# Reshaping a minibinder against a Thiothrix DUF3368 protein

The surface this binder covers is built mostly from helices. It offers a patch of leucine, isoleucine and methionine, a stretch rich in lysine and arginine, and another hydrophobic area edged with polar side chains. It belongs to the target, a DUF3368 domain-containing protein from Thiothrix.

Target sequence: MNQAIISDSSSLIMVTKLERLDLLINLFPQIYIPQRVAEEITAKEECVAYAVLNHPAFAVIASTDHSLLALLDGTLDYGEAEAITLAQEKQLLLLIDEKKGRKIAKNMGLKIIGLLGVLLLNQRRGHIPTTEALDLLAQIKRMNFRLSTQLESDFLQQLQR

The starting binder, with 63 residues and two helices: QSLFDRLSPSAKAQIAIFLVLRREARRAARRGGAGGAEEVEAEEEEENAEMFREFNRNEDRWL

Backbone model:
């Protein structure tokens, strides 16, 4: 069974506001939320927190490797440090889009996926058609997901496979 | 890399952080020079290409 962990609140808030939690649930029957990320969502977006934290596919977990956590706290955002710690502790697939955190996770040998990877995989597995993947891309751009021209071009090319 | 895989989680993280901070320091020094912007753009293109290469290699492993 593939299990995933969310690295930050922004992508989860975005997907929840789009009413597209199915994009995650289609791929991962169990999705973990670091306690730090759950705190951030609850503080910023009470309705989003309610929808996610009461959904049976999601579970909140906290890191126990405090030495690793403290080391990562020196370099990474609050929620990301715990997400990477938990991904290492439990060998979870890490959903992460932040550039520095992605590089650190990859250099540690962790498996990672970004939000565009989630969209591509849903399309490749037949959960959404190409036209829907394009519409979702447009929607996440309007919600200020950072997307370079080259990354968008690469994504569009991958959709045509 | 079997030797790296046998390192403790903290040792793996220390090496990973060192590599990222070293690269950032080198990029910051180059941004002060005439060619820095071109090198930053080239690094972003390589990072994007690596993301899609990794996706294609690991598609079945995500499930």
């Amino acid at each position: 069974m593939n299990q995933a962990i969310i690295s930050d609140s922004s992508s989860l808030i975005m997907v929840t506001k789009l009413e597209r939690l199915d994009l995650l649930i289609n791929l991962f029957p169990q999705i973990y939320i670091p306690q730090r990320v759950a705190e951030e969502i609850t503080a910023k977006e009470e309705c989003v927190a309610y929808a996610v934290l009461n959904h049976p596919a999601f579970a909140v977990i906290a890191s126990t490797d405090h030495s690793l956590l403290a080391l990562l706290d020196g370099t990474l955002d609050y929620g990301e440090a715990e997400a990477i710690t938990l991904a290492q502790e439990k060998q979870l697939l890490l959903l992460i889009d932040e550039k520095k955190g992605r590089k650190i996770a990859k250099n540690m040998g962790l498996k990672i996926i970004g939000l565009l990877g989630v969209l591509l995989l849903n399309q490749r597995r037949g959960h959404i058609p190409t036209t829907e993947a394009l519409d979702l891309l447009a929607q996440i751009k309007r919600m200020n997901f950072r997307l370079s021209t080259q990354l968008e071009s690469d994504f569009l090319q991958q959709l045509q496979r | 890399q079997s030797l790296f895989d046998r390192l403790s989680p903290s040792a793996k993280a220390q090496i990973a952080i060192f590599l990222v901070l070293r690269r950032e320091a080198r990029r910051a020094a180059r941004r002060g020079g005439a060619g820095g912007a071109e090198e930053v753009e080239a690094e972003e293109e390589e990072e994007n290409a690596e993301m899609f290469r990794e996706f294609n290699r690991n598609e079945d492993r995500w499930l």

All structures and outcomes here are computed predictions, and none has been confirmed by experiment. Each round makes its mutations in the running best version of the binder.

## Round 1: Ile17Lys

Problem: What does Ile17Lys do in the first helix?

Solution: It is predicted to destabilize the complex severely, so the starting design stays. Binder Ile17 rests against target Leu71 and Ile104, whereas the lysine variant cannot be placed reliably on the target. A charge probably suits this hydrophobic patch poorly.

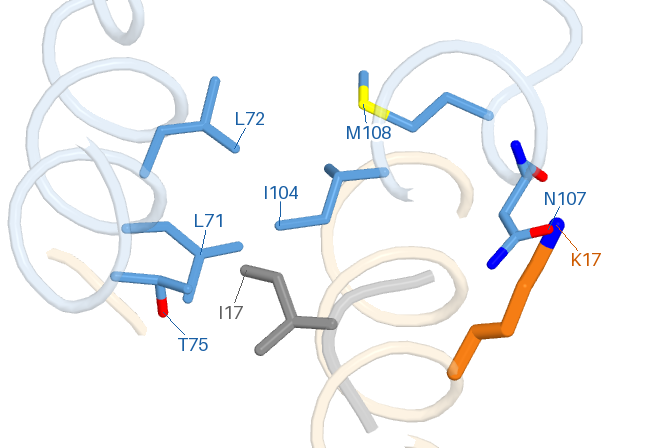
Ile17Lys is overlaid on the earlier pose near target Leu71 and Ile104, with the old side chain gray, the new one orange and target residues blue. Only one of the repeated predictions is pictured each time, with dashes for its possible hydrogen bonds; the text counts only contacts that most of the models share.

## Round 2: Asn56Val

Problem: How does the second helix respond to Asn56Val?

Solution: The modelled interface improves greatly, making this the running best. Binder Asn56 hydrogen-bonds to target Gln158 and Arg161, while valine simply packs against Gln158. Elsewhere, binder Phe52 reaches target Leu116, and binder Arg23 no longer crowds the like-charged target Lys103. Exposed hydrogen bonds compete with water, so trading them for nonpolar contact may let the helix seat better.

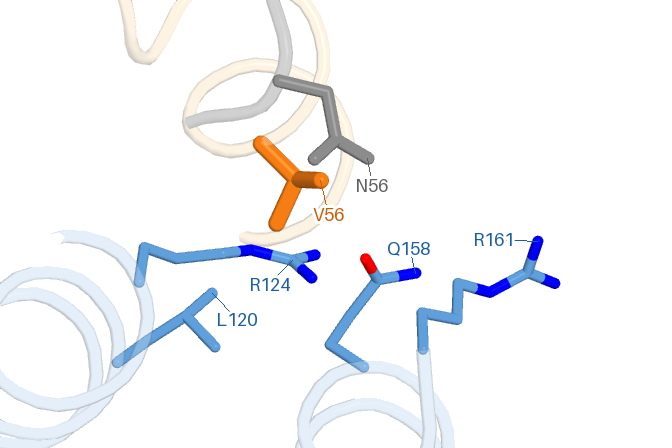
Asn56Val is shown with target Leu120, Arg124, Gln158 and Arg161.

## Round 3: Met51His

Problem: What follows from Met51His in the second helix?

Solution: It is expected to reduce affinity and is dropped. Binder Met51 lies along target Arg102 and Lys106. Histidine hydrogen-bonds to Arg102 and meets target Ile112, but leaves Lys106. These contacts do not clearly explain the decline.

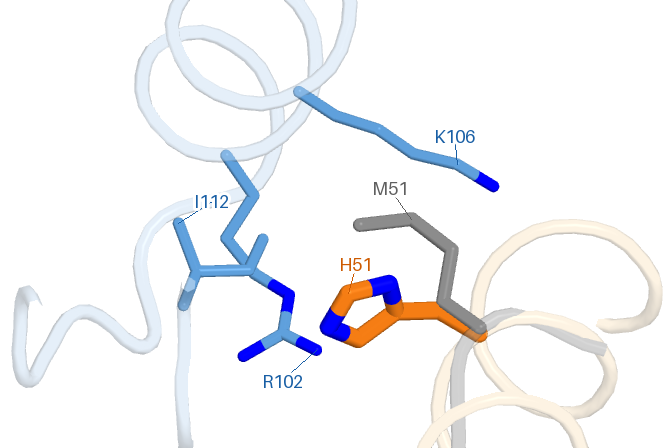
Met51His appears beside target Arg102, Lys106 and Ile112.

## Round 4: Ser10Leu+Ala42Arg

Problem: How does Ser10Leu+Ala42Arg, one mutation in each helix, fare?

Solution: The pair is predicted to boost binding, and both join the running best. Binder Ser10 only grazes the target, whereas leucine settles against target Ser67 and Leu71. Neither alanine nor arginine at binder position 42 makes a lasting contact. Added hydrophobic packing is a plausible cause, though neither mutation is tested alone.

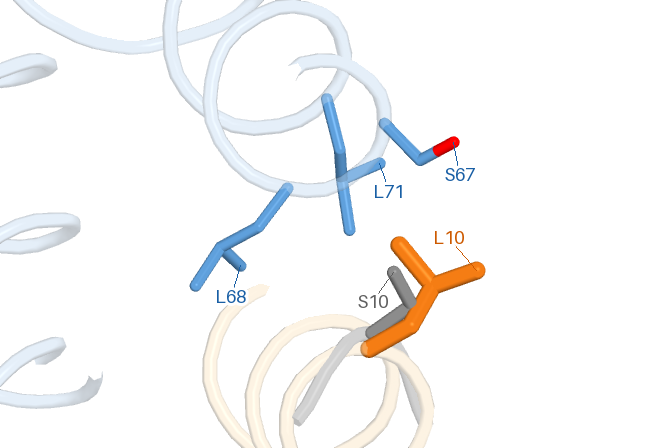
Ser10Leu is drawn with target Ser67, Leu68 and Leu71.

## Round 5: Phe55Ile+Val56Phe

Problem: What happens when Phe55Ile+Val56Phe moves an aromatic ring along the second helix?

Solution: The modelled interface deteriorates, and the pair is discarded. Binder Phe55 covers target Ile113, Gly117 and Leu121, of which isoleucine keeps only Ile113. The new Phe56 retains target Gln158 and adds Leu120, which binder Phe52 loses. The moved ring may disturb existing packing, but either mutation could be responsible.

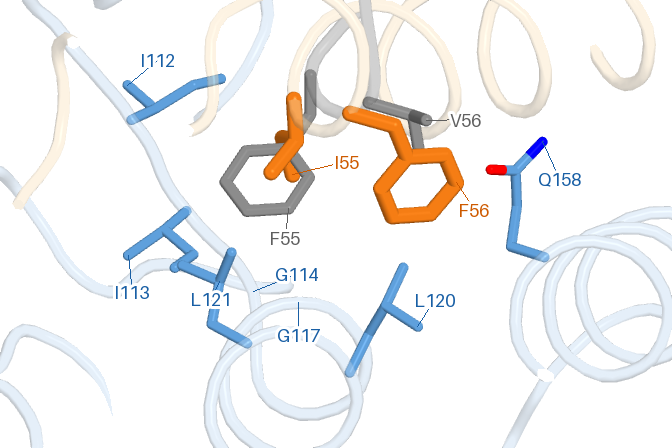
Phe55Ile+Val56Phe is shown among target Ile113, Gly117, Leu120, Leu121 and Gln158.

## Round 6: Met51Trp

Problem: What does the bulkier side chain of Met51Trp do?

Solution: Predicted binding is about the same, so methionine stays. Tryptophan keeps target Arg102 and exchanges Lys106 for Ile113, Gly114 and Leu151, while binder Arg53 stops packing against target Asp154. There seems to be room for a large ring, with gains and losses roughly cancelling.

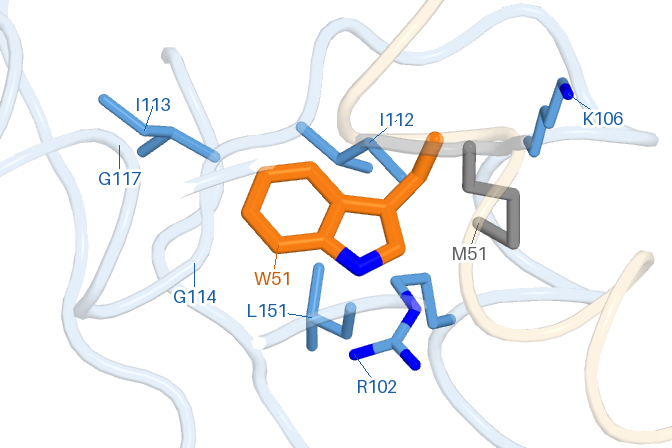
Met51Trp appears with target Arg102, Lys106, Ile113, Gly114 and Leu151.

## Round 7: Gln14Ile+Phe55Tyr

Problem: What is the effect of changing both helices with Gln14Ile+Phe55Tyr?

Solution: This combination is predicted to impair binding and is left behind. Binder position 14 touches target Leu71 with either side chain. At position 55, tyrosine holds target Ile113 and Leu121 but loses Gly117, and binder Trp62 slips off target Leu93. The added hydroxyl may fit this nonpolar spot poorly, although Gln14Ile could also contribute.

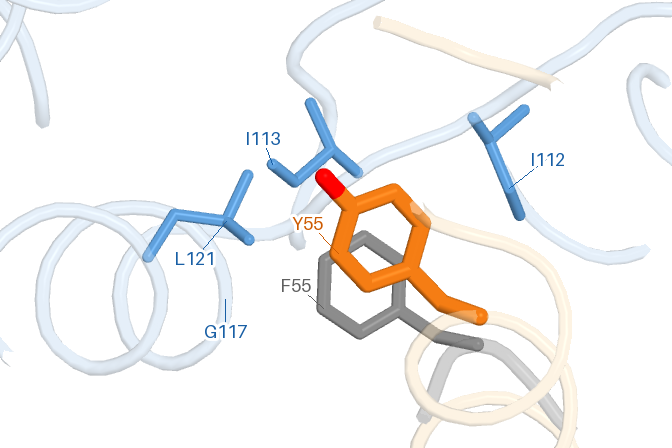
Phe55Tyr is drawn beside target Ile112, Ile113, Gly117 and Leu121.

## Round 8: Lys12Tyr+Glu47Trp

Problem: What if Lys12Tyr+Glu47Trp replaces a charge in each helix with a ring?

Solution: Together they are predicted to diminish binding sharply, and neither is kept. Binder position 12 only skims the target before and after. Binder Glu47 forms a salt bridge with target Lys103, whereas tryptophan lies across Arg102, Lys103 and Lys106 without balancing their charge. Binder Phe4 and Ala16 also lose target Met108 and Ile104, respectively. Lost charge pairing and looser packing may both matter, but the mutations' shares are unknown.

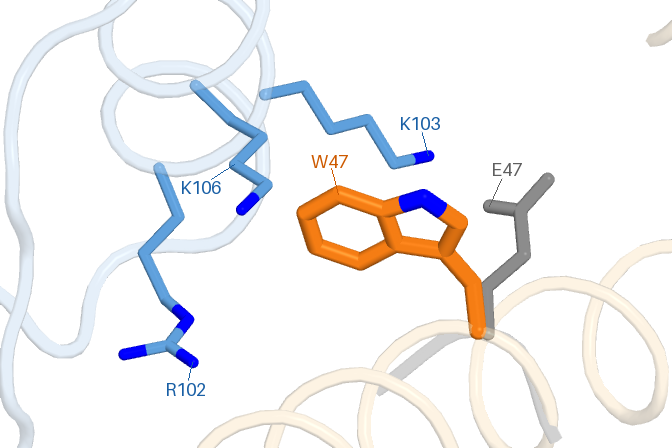
Glu47Trp is shown against target Arg102, Lys103 and Lys106.

## Round 9: Glu59Pro

Problem: How does Glu59Pro play out late in the second helix?

Solution: Proline is predicted to destabilize the complex, so the running best stands. The salt bridge from binder Glu59 to target Arg124 gives way to a faint brush with target Leu121. Proline lacks the backbone hydrogen that helices use for bonding, so it may distort this turn while offering little contact.

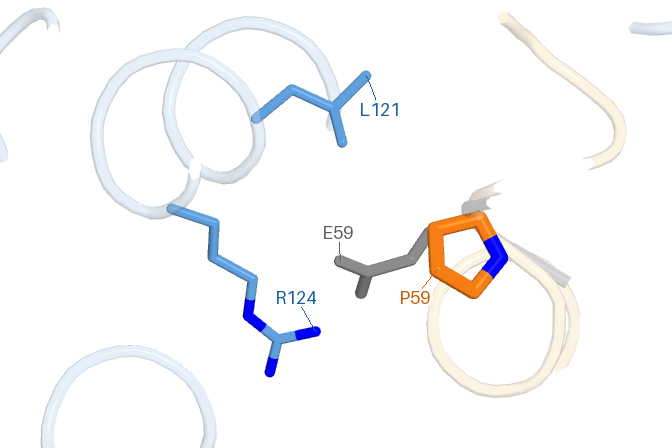
Glu59Pro appears near target Leu121 and Arg124.

## Round 10: Ala13Gly

Problem: What comes of removing a methyl group from the first helix with Ala13Gly?

Solution: Expected affinity hardly moves, and alanine is retained. Binder Ala13 sits against target Met108, while glycine scarcely reaches it. Binder Ile17 picks up target Leu72 and binder Asn48 hydrogen-bonds to target Arg102, which may offset the loss.

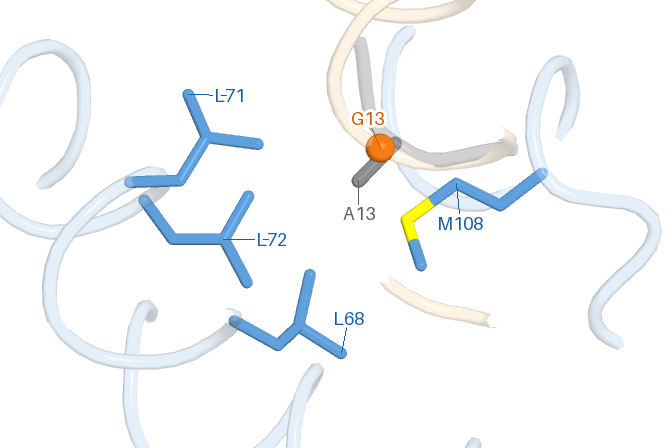
Ala13Gly is drawn with target Leu68, Leu71, Leu72 and Met108.

## Round 11: Glu59Gln

Problem: What does swapping an acid for its amide with Glu59Gln do?

Solution: It is expected to enhance affinity and enters the running best. Binder position 59 gives up its salt bridge with target Arg124 and packs against target Leu121. Binder Asn48, Met51 and Phe52 gain contacts with target Arg102, Lys103 and Gln158, respectively, though the binder's tail loses some packing. A neutral side chain that, unlike proline, supports the helix may sit more comfortably beside leucine.

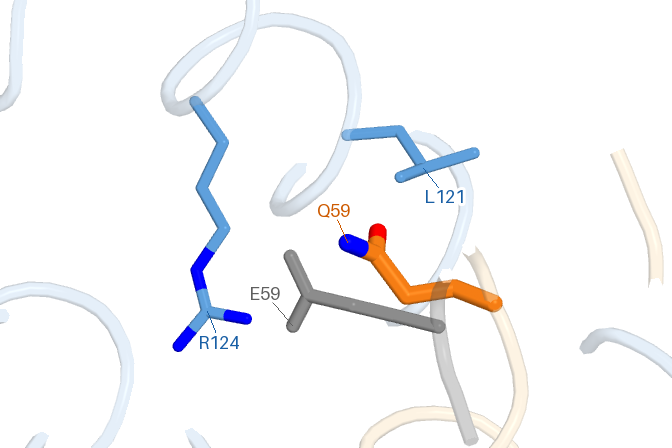
Glu59Gln is shown beside target Leu121 and Arg124.

## Round 12: Glu54Asp

Problem: Does shortening an acid in the second helix with Glu54Asp matter?

Solution: The modelled interface holds steady, and glutamate stays. Both side chains form a salt bridge with target Lys106, probably because the flexible lysine can meet either length.

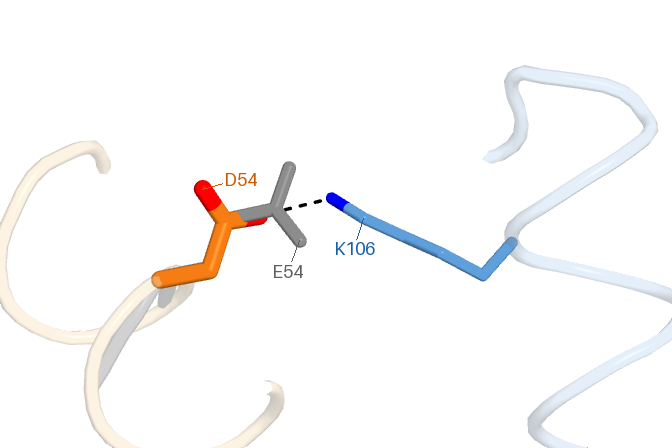
Glu54Asp appears with target Lys106.

## Round 13: Leu10Val+Glu44Asp

Problem: What results when Leu10Val+Glu44Asp trims a side chain in each helix?

Solution: The pair is predicted to diminish binding and is set aside. At binder position 10, valine keeps target Ser67 but trades Leu71 for Leu68. Binder Asp44 forms a salt bridge with target Lys103, which Glu44 hardly reaches. However, binder Arg23 now approaches that like-charged lysine, and binder Glu24 loses its bridge to target Lys100. Either the altered packing or the rearranged charges could be the cause.

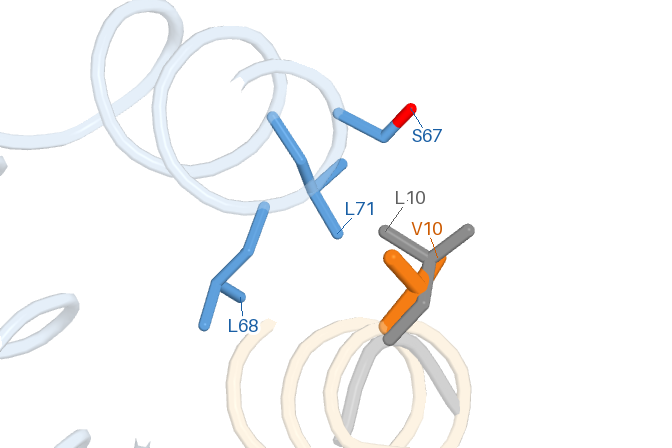
Leu10Val is drawn near target Ser67, Leu68 and Leu71.

## Round 14: Leu10Tyr

Problem: How does the first helix take to Leu10Tyr?

Solution: No real change in binding is predicted, so leucine remains. Both residues lean on target Ser67 and Leu71, suggesting that the ring does much the same job.

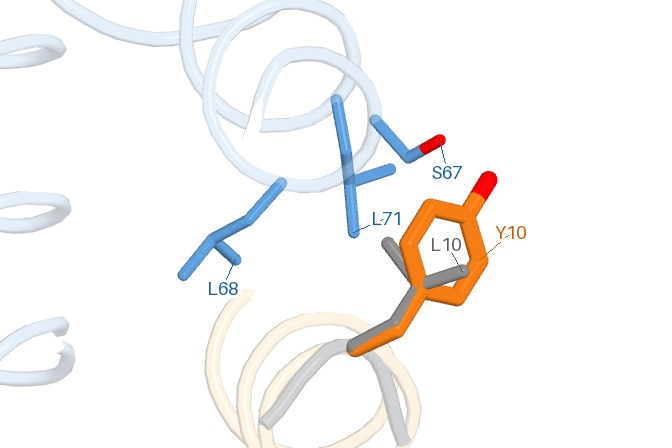
Leu10Tyr is shown with target Ser67, Leu68 and Leu71.

## Round 15: Glu45Asp+Met51His

Problem: What does Glu45Asp+Met51His do in the second helix?

Solution: The complex is predicted to be about as stable as before, and the pair is not adopted. Binder Asp45 keeps glutamate's contact with target Ser148 and adds a salt bridge to Lys99. Binder His51 touches target Arg102, Lys103, Lys106 and Ile112, just as methionine now does. The contrast with round 3 could reflect compensation by Asp45 or the mutations adopted since.

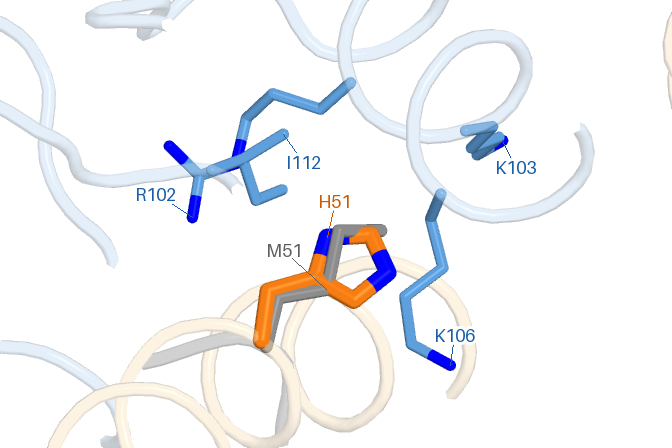
Met51His appears among target Arg102, Lys103, Lys106 and Ile112.

## Round 16: Phe52Leu

Problem: What happens when Phe52Leu exchanges one hydrophobic residue for another in the second helix?

Solution: Leucine is predicted to impair binding, so phenylalanine stays. Binder Phe52 nestles among target Leu116, Leu120, Leu151, Asp154, Phe155 and Gln158. Leucine loses Leu116, Leu120 and Gln158, and binder Gln59 comes away from target Leu121. The smaller side chain probably underfills this pocket.

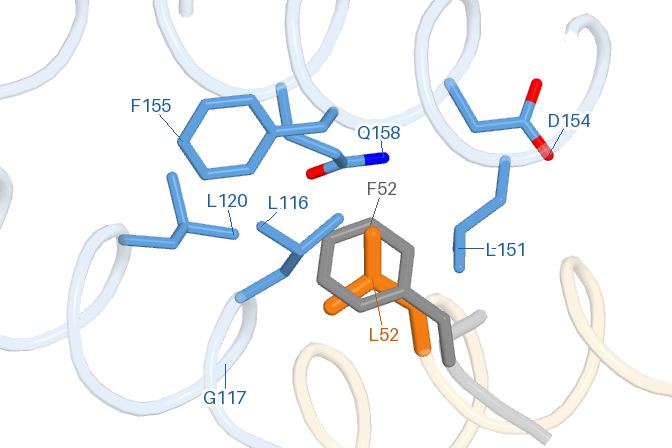
Phe52Leu is drawn among target Leu116, Leu120, Leu151, Asp154, Phe155 and Gln158.

## The resulting design

The overall best carries Ser10Leu+Ala42Arg+Asn56Val+Glu59Gln. This set is predicted to improve binding greatly over the start, and the interface is modelled with confidence.

Final sequence: QSLFDRLSPLAKAQIAIFLVLRREARRAARRGGAGGAEEVEREEEEENAEMFREFVRNQDRWL

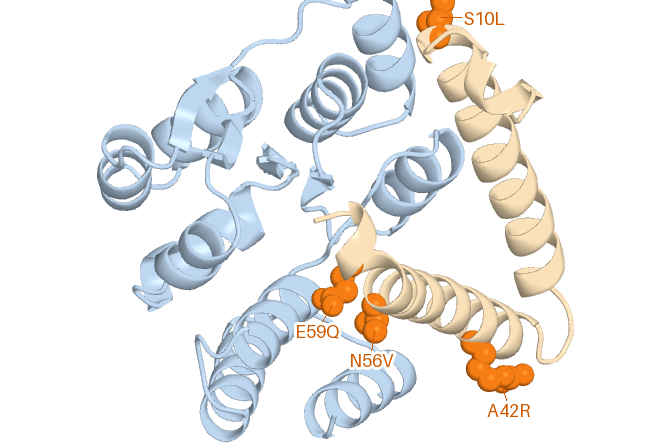
The whole final complex shows the target in pale blue and the binder in pale orange, with the side chains changed by Ser10Leu+Ala42Arg+Asn56Val+Glu59Gln as orange spheres.

## What this target wants from a binder

The predictions favor hydrophobic anchors on both binder helices. On the first, Ile17 covers target Leu71 and Ile104, and leucine or tyrosine at position 10 extends the packing to target Ser67. On the second, Phe52 fills the pocket around target Leu116, Leu120 and Phe155, while binder Phe55 lies over target Gly117 and Leu121. Nearby, the models prefer valine at binder position 56 and glutamine at 59, even at the cost of hydrogen bonds or a salt bridge.

Along the target's basic stretch, the best design keeps acids at binder positions 24, 47 and 54, facing target Lys100, Lys103 and Lys106. There is some freedom: binder position 54 accepts aspartate, 51 tryptophan and 13 glycine.

The predictions argue against lysine at binder position 17, leucine at 52 and proline at 59, and histidine at 51 depends on context. Replacing binder Phe55 or Glu47, or shortening Leu10, also looks risky, although that evidence comes only from paired mutations.